# Substitutions in an antibody Fv against an RsaL-like HTH domain-containing protein

The target is an RsaL-like HTH domain-containing protein from Pseudomonadota.

Target sequence: MHFENWGNAVKLKIYTGEEVRALRRTLGLNQTEFWAHFQTTQSGGSRYESGREIPDPVQVLLNIALATDAKAAAIFDEFRQFGHPKKRTKTAAGEAA

Starting Fv, numbered sequentially along each chain: VH: QVQLQESGPGLVKPSETLSLTCTVSGFPVGDYPWHWVRQAPGKGLEWLGVIGDDGDTTYNTPFTSRLTISVDTSKNQFSLKLSSVTAADTAVYYCARVYYGAFQHWGQGTLVTVSS VL: EIVLTQSPDFQSVTPKEKVTITCRASQSIGSKLHWYQQKPDQSPKLLIKHASTLASGIPSRFSGSGSGTDFTLTINSLEAEDAATYYCQQSLTLPLTFGQGTKLEIK

Computed backbone of the complex, before any changes:
């Protein structure tokens, strides 16, 4: 039985703490540097790497950060379905104002 | 600015333990991951392993039984020990720092010759 | 383990020519590929990070391209000081691995 995930049109990979630690090693980042990208403290990140379940919102961010450009764009587009204001086209000064 | 300097004996006898130290300047050694890479004469680069800021190590598969990487925070150094060496372990050994996947900083390298 | 295969192993080139070196990965690595230059008796020096980003202090005649499995290092107008061995390196997974190297000589 599967729970319905956010964004059924985009399948998320579920990262384990061990996988994230191995990735962090390839990046050469310490826990503080790496987990800051996810608005997570060093101590929170350390717990995730040691086996604490990584929450769904952090999983979404990990997928955006680590997936292919195409998959990351698809996740981003899922968030953007609410419709958003367009900026004015810049033709002379480089700013709208 | 980080600087890395290898030191240790340049000659090691077969079956003995190769021991090298990397002195780190600019960063606290205990707060960052550190790598060892080697290069046999006339050959390519071979990653040996890493010690993390959490003290955990990962070694390249051929070396898992012979390699130890450790940190000495009091001297701001990290070290490599490779046991049971043979002539195949003759190489230039580099300590290095990886940052966002790339080897950003390298020591100057030290040649270790394994010979009777 | 991800194997990186460079081509050619060796190239003898004339100054001011364009030089292209390739690196093929045994599986897709996205843009997690980096290039190094190594001159005799020196440590490697980072040239290109993340497939296409020029490292600090590296002349603009060097450029990198590619993603996935096929990557290229280009030297647009070779200078004599560019005689060296060039390595690619992947950072998708441990163990970190290097290509076998491409040696460039000046004719």
């Amino acid at each position: 039985m599967h729970f319905e995930n956010w964004g059924n049109a985009v399948k998320l990979k579920i990262y384990t703490g061990e996988e994230v630690r191995a990735l962090r090693r390839t990046l050469g980042l310490n826990q503080t540097e790496f987990w800051a990208h996810f608005q997570t403290t060093q101590s929170g990140g350390s717990r995730y790497e040691s086996g604490r379940e990584i929450p769904d919102p952090v999983q979404v961010l990990l997928n955006i950060a680590l997936a292919t450009d195409a998959k990351a764009a698809a996740i981003f587009d899922e968030f953007r379905q609410f419709g958003h204001p367009k900026k004015r086209t810049k033709t002379a000064a480089g700013e709208a104002a | 600015q980080v600087q890395l300097q290898e030191s240790g004996p340049g000659l090691v006898k077969p079956s003995e333990t190769l021991s090298l130290t990397c002195t780190v300047s600019g960063f606290p050694v205990g707060d960052y991951p550190w790598h060892w890479v080697r290069q046999a004469p006339g050959k390519g680069l071979e990653w040996l392993g890493v010690i993390g800021d959490d003290g955990d190590t990962t070694y390249n598969t051929p070396f898992t039984s012979r390699l130890t990487i450790s940190v000495d925070t009091s001297k701001n150094q990290f070290s490599l020990k490779l046991s049971s060496v043979t002539a195949a372990d003759t190489a230039v050994y580099y300590c290095a720092r990886v940052y966002y996947g790339a080897f950003q900083h390298w020591g100057q390298g030290t040649l270790v010759t394994v010979s009777s | 383990e991800i194997v990186l295969t460079q081509s050619p192993d060796f190239q003898s080139v004339t100054p001011k020519e364009k030089v292209t070196i390739t690196c093929r990965a045994s599986q897709s690595i996205g843009s997690k590929l980096h290039w190094y230059q190594q001159k005799p008796d020196q440590s490697p020096k980072l040239l290109i990070k993340h497939a296409s980003t020029l490292a600090s202090g590296i002349p603009s005649r060097f450029s990198g391209s590619g993603s996935g499995t096929d990557f290229t290092l280009t030297i647009n107008s070779l200078e004599a000081e560019d005689a060296a061995t060039y390595y690619c390196q992947q950072s998708l997974t441990l163990p970190l691995t290097f290509g076998q190297g491409t040696k460039l000589e000046i004719k």

All structures and binding outcomes here are computed predictions, and none comes from an experiment.

1. The first round pairs VH D53Y with VL T93S, and computed binding goes down. VH D53 in CDR-H2 forms a salt bridge with target R24 and a hydrogen bond to the target Q31 backbone, whereas VL T93 only grazes target T26. The variant cannot be placed reliably. Losing the carboxylate is a plausible cause, though neither substitution is tested alone. The starting design is retained.

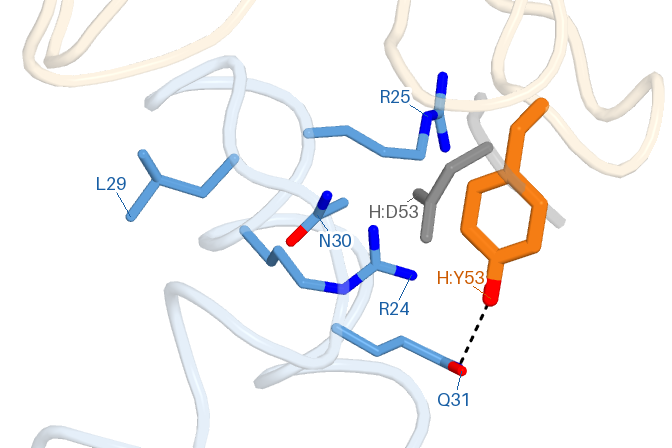
VH D53Y near target R24, N30 and Q31, with the old side chain gray, the new one orange and target residues blue. Throughout, dashed lines are the polar contacts of just the one model drawn; the discussion ignores those that don't recur across predictions.

2. With VL L94N in CDR-L3, the modelled interface improves. Leucine only rests against target T26, while asparagine also hydrogen-bonds to it, suggesting that an amide better suits this polar residue. In addition, VH H35 gains contacts with target T26, and VH P33 with target R25. This becomes the best design so far.

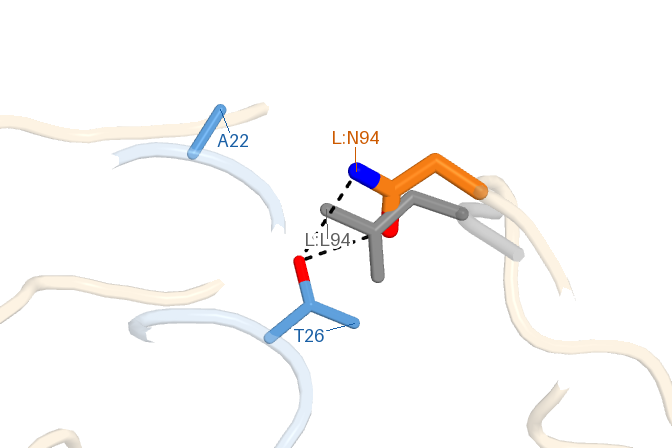
VL L94N beside target A22 and T26, with the old binder overlaid on the new pose.

3. VL T93G leaves computed binding essentially unchanged. The threonine now has no stable partner, and glycine merely brushes target L23, so this side chain appears to contribute little. The substitution is set aside.

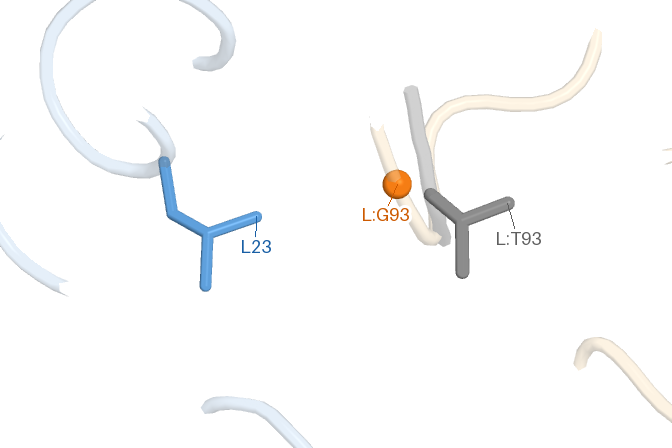
VL T93G and target L23.

4. VH P28L and VH H35F enter CDR-H1 together, and computed binding goes up. Phenylalanine gives up histidine's hydrogen bond to the target T26 backbone but lies against both T26 and G28. VH V98 trades target L27 for G28, and VH Y99 loses target E33. VH position 28 makes no lasting contact before or after. Nonpolar packing beside the target's glycine may explain the gain, but the two effects cannot be separated. Both substitutions are carried forward.

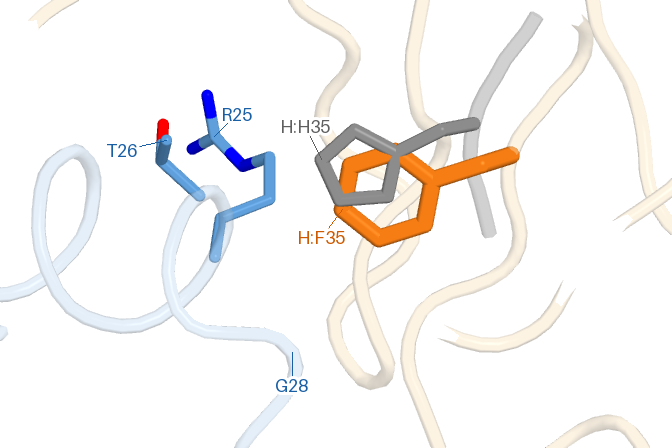
VH H35F with target R25, T26 and G28.

5. After VH G52D in CDR-H2, the modelled interface deteriorates sharply. Glycine scarcely reaches target R25, whereas aspartate forms salt bridges with target R21, R24 and R25. However, VH F35 loses its packing against target T26, and VH V50 against target R25. Crowding or the cost of burying a charge may outweigh the new ion pairs. Glycine stays.

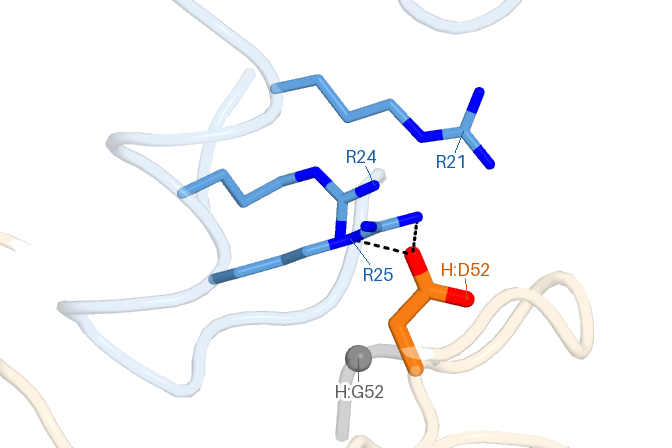
VH G52D among target R21, R24 and R25.

6. VL L96F makes little difference to computed binding. Either side chain sits against target T26. VH Y32 and Y99 gain contacts with target E33, while VH D31 and D53 lose contacts around target N30 and Q31, changes that may cancel out. Leucine is kept.

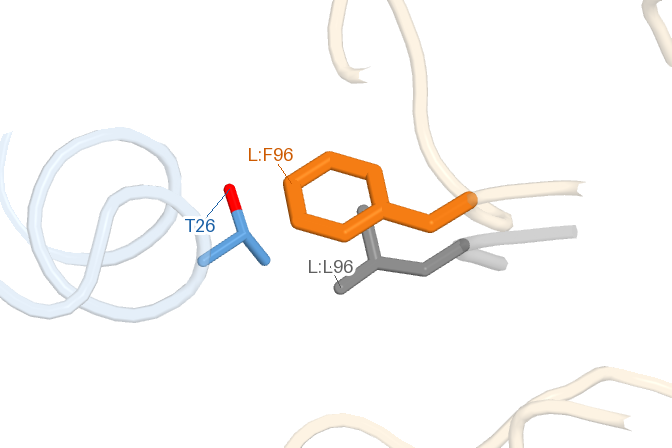
VL L96F next to target T26.

7. This round combines VH D54K, VL L92A and VL T93G, and the modelled interface improves. VH D54 forms a salt bridge with target R21 but lies near the like-charged target E49. Lysine keeps contact with R21 and adds packing and a hydrogen bond to target Q31. VH Y32 gains a hydrogen bond to target E33, although VH D53 loses its bond to Q31 and VL N94 its packing against target T26. Neither substituted VL position engages the target steadily. Relief of charge repulsion is a reasonable inference, but the gain belongs to the trio, which joins the best design so far.

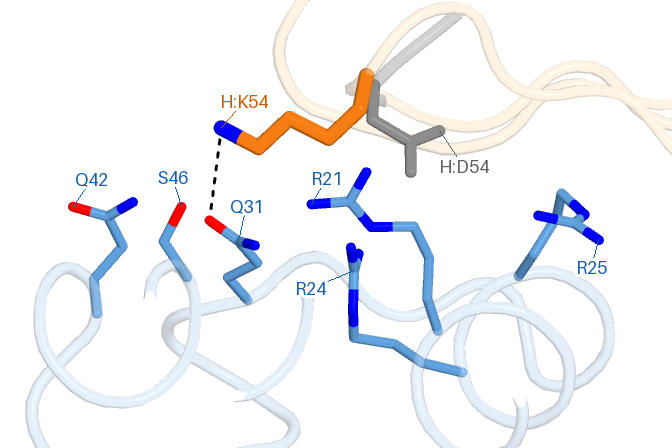
VH D54K with surrounding target residues, including R21, R24 and Q31.

8. Computed binding goes down with VH Y32N, R97N and V98N. The shorter VH N32 loses tyrosine's hydrogen bond and packing with target E33. VH N98 only skims target T26 to G28, where valine fits against G28, and VH position 97 loses a marginal contact with E33. Poorer packing probably contributes, though no single substitution can be blamed. All are discarded.

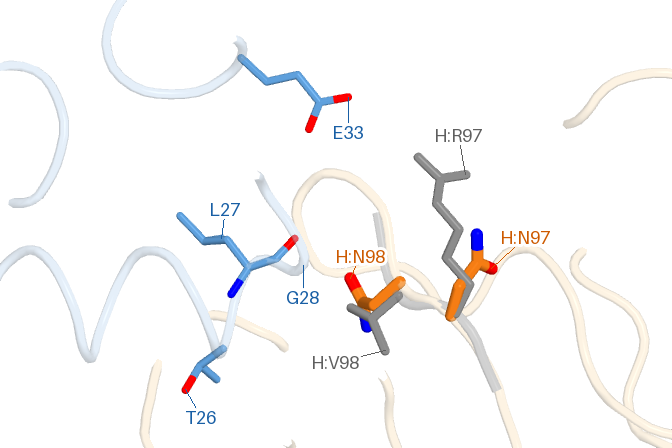
VH V98N and R97N with target T26, L27, G28 and E33.

9. VH P33E sends computed binding steeply down. Proline lies against G28 and L29 in the target's loop, while glutamate instead pairs with target R24 and R25. Nearby, VH Y32 loses target E33 and VH F35 loses target T26. As in round 5, new salt bridges seem a poor exchange for close fit. Proline remains.

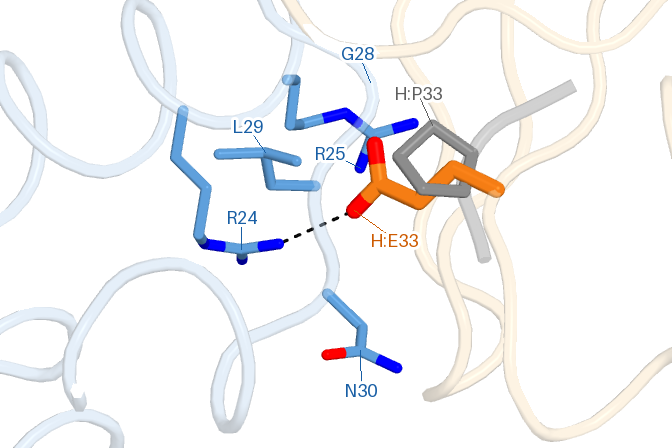
VH P33E near target R24, R25, G28 and L29.

10. With VH T57Y, the modelled interface holds about level. Both residues make only glancing contact with target R25, so the larger ring apparently finds no useful surface. The VH D31 backbone loses its hydrogen bond to target N30. The substitution is not adopted.

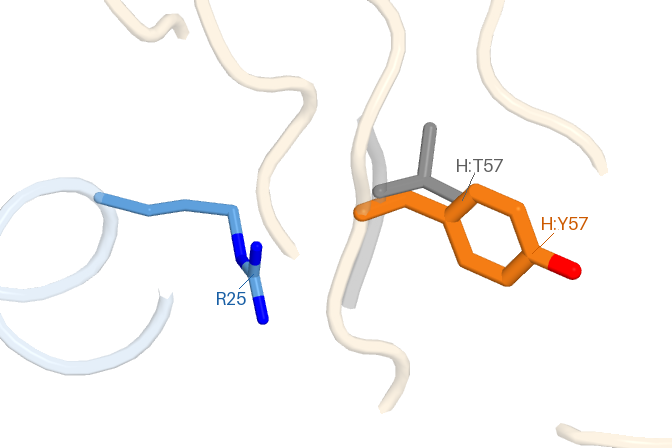
VH T57Y beside target R25.

11. VH Y99H in CDR-H3 leaves computed binding much as it was. Tyrosine's packing against target L29 gives way to a histidine hydrogen bond with target E33, which in turn loses VH Y32. This looks like an exchange of partners with no net benefit, and tyrosine is retained.

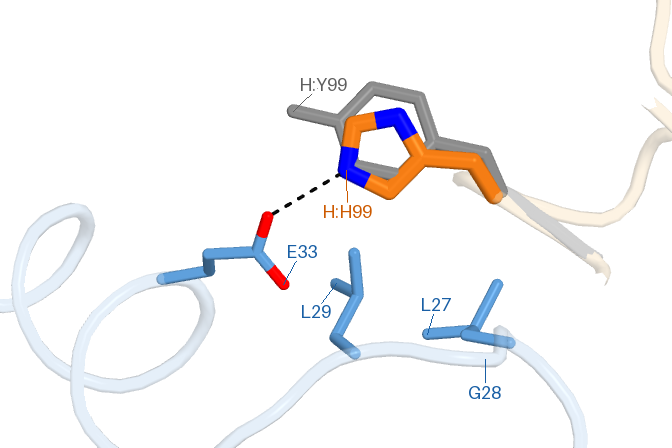
VH Y99H with target L27, G28, L29 and E33.

12. When VH P33T, D53K and Y100Q are combined, the modelled interface deteriorates severely. VH P33 covers target G28 and L29, and VH D53 pairs with target R24. VH Y100 lies against target L29 and H37, hydrogen-bonding to H37 and, backbone to backbone, to target L27. No dependable pose emerges for the variant. Placing lysine near arginine while removing two packing rings could account for this, but individual costs are unknown. None is kept.

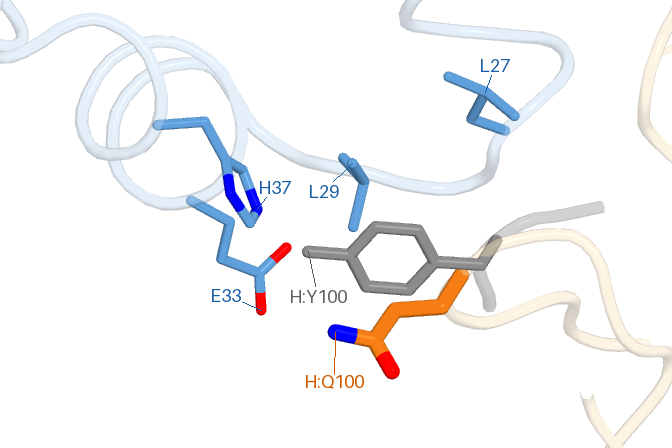
VH Y100Q with target L27, L29, E33 and H37.

13. VH Y32K, F35M and G52E together bring computed binding far down. VH K32 forms a salt bridge with target E33, and VH E52 with target R24 and R25, while VH M35 keeps target T26 but loses G28. VH D53 loses its bridge to R24, and VH K54 its hydrogen bond to target Q31. An acid at VH position 52 may again disturb its neighbours, although the other substitutions could share responsibility. The best design so far stands.

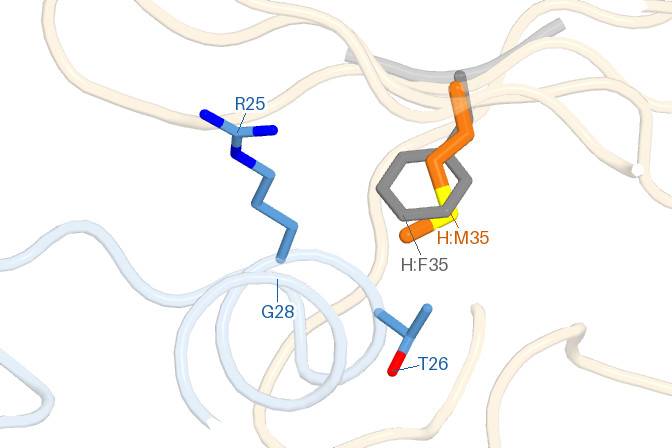
VH F35M near target R25, T26 and G28.

14. Computed binding is about the same after VH R97Q. Arginine hardly reaches target E33, and glutamine has no persistent contact, suggesting a peripheral role. VH Y99 gains a hydrogen bond to E33 as VH D31 loses one to target N30. Arginine stays.

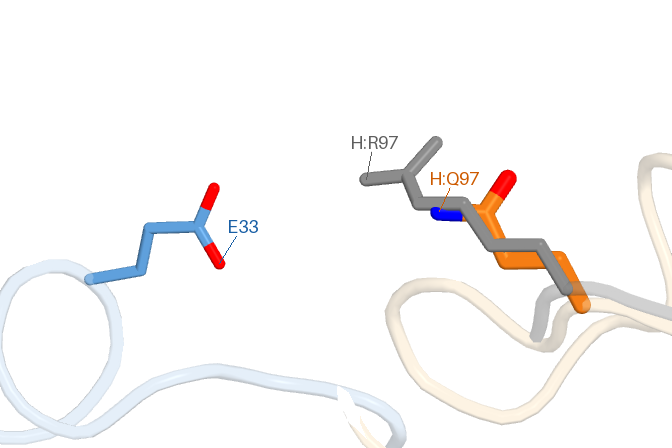
VH R97Q and target E33.

15. With VH D31Y and D56W, the modelled interface deteriorates greatly. VH position 31 keeps its backbone hydrogen bond to target N30. Tryptophan still lies against target R21 and R25, and its backbone bonds to R25, but aspartate's salt bridge to that arginine is gone. VH Y32, V50 and K54 also lose contacts. Lost charge pairing and added bulk are plausible causes, though neither substitution is isolated. Both are dropped.

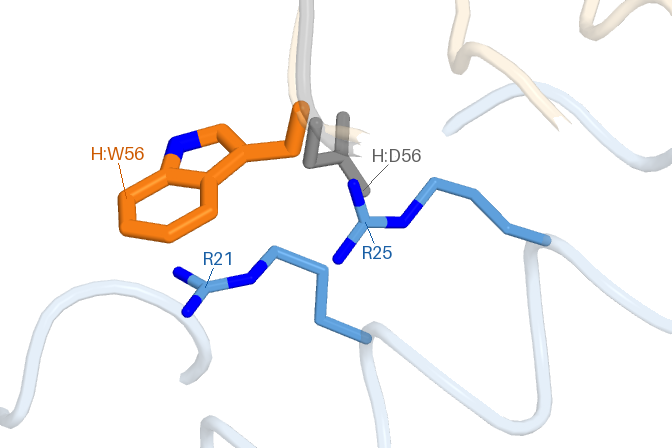
VH D56W beside target R21 and R25.

The best design overall comes from round 7 and carries VH P28L, H35F and D54K with VL L92A, T93G and L94N. Its predicted binding is far better than that of the starting design, and its interface is modelled with confidence.

Final sequences: VH: QVQLQESGPGLVKPSETLSLTCTVSGFLVGDYPWFWVRQAPGKGLEWLGVIGDKGDTTYNTPFTSRLTISVDTSKNQFSLKLSSVTAADTAVYYCARVYYGAFQHWGQGTLVTVSS VL: EIVLTQSPDFQSVTPKEKVTITCRASQSIGSKLHWYQQKPDQSPKLLIKHASTLASGIPSRFSGSGSGTDFTLTINSLEAEDAATYYCQQSAGNPLTFGQGTKLEIK

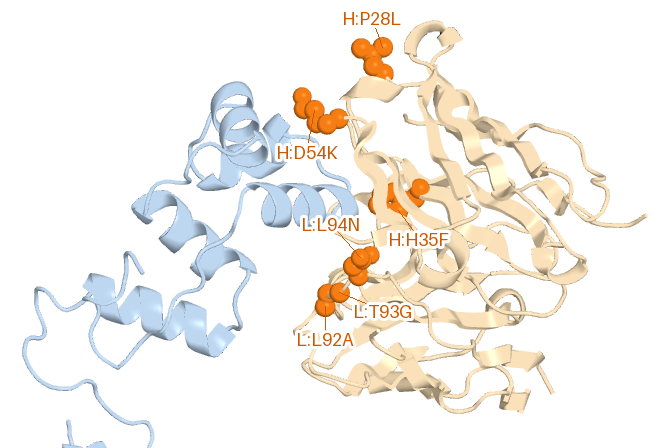
The final complex, with the target pale blue, the binder pale orange and side chains that differ from the start as orange spheres.

The predictions favor an interface carried by VH and fitted closely around target T26 to L29. Nonpolar VH P33, F35 and V98 and aromatic VH Y99 and Y100 supply the packing, while the backbones of VH Y100 and G101 bond to target L27. Tyrosine suits VH positions 32 and 100, combining packing with hydrogen bonds to target E33 and H37, respectively. At VL position 94, asparagine is preferred to leucine, although its contacts with target T26 do not persist in the final model.

Along the target's arginine-rich helix, the models favor acids at VH positions 53 and 56, paired with target R24 and R25, and glycine at VH position 52. Lysine at VH position 54 and phenylalanine at VH position 35 are supported only in combination with other substitutions. The predictions argue against adding acids at VH positions 33 or 52: every such variant gains salt bridges to the arginines, yet loses established contacts and is computed to bind far worse.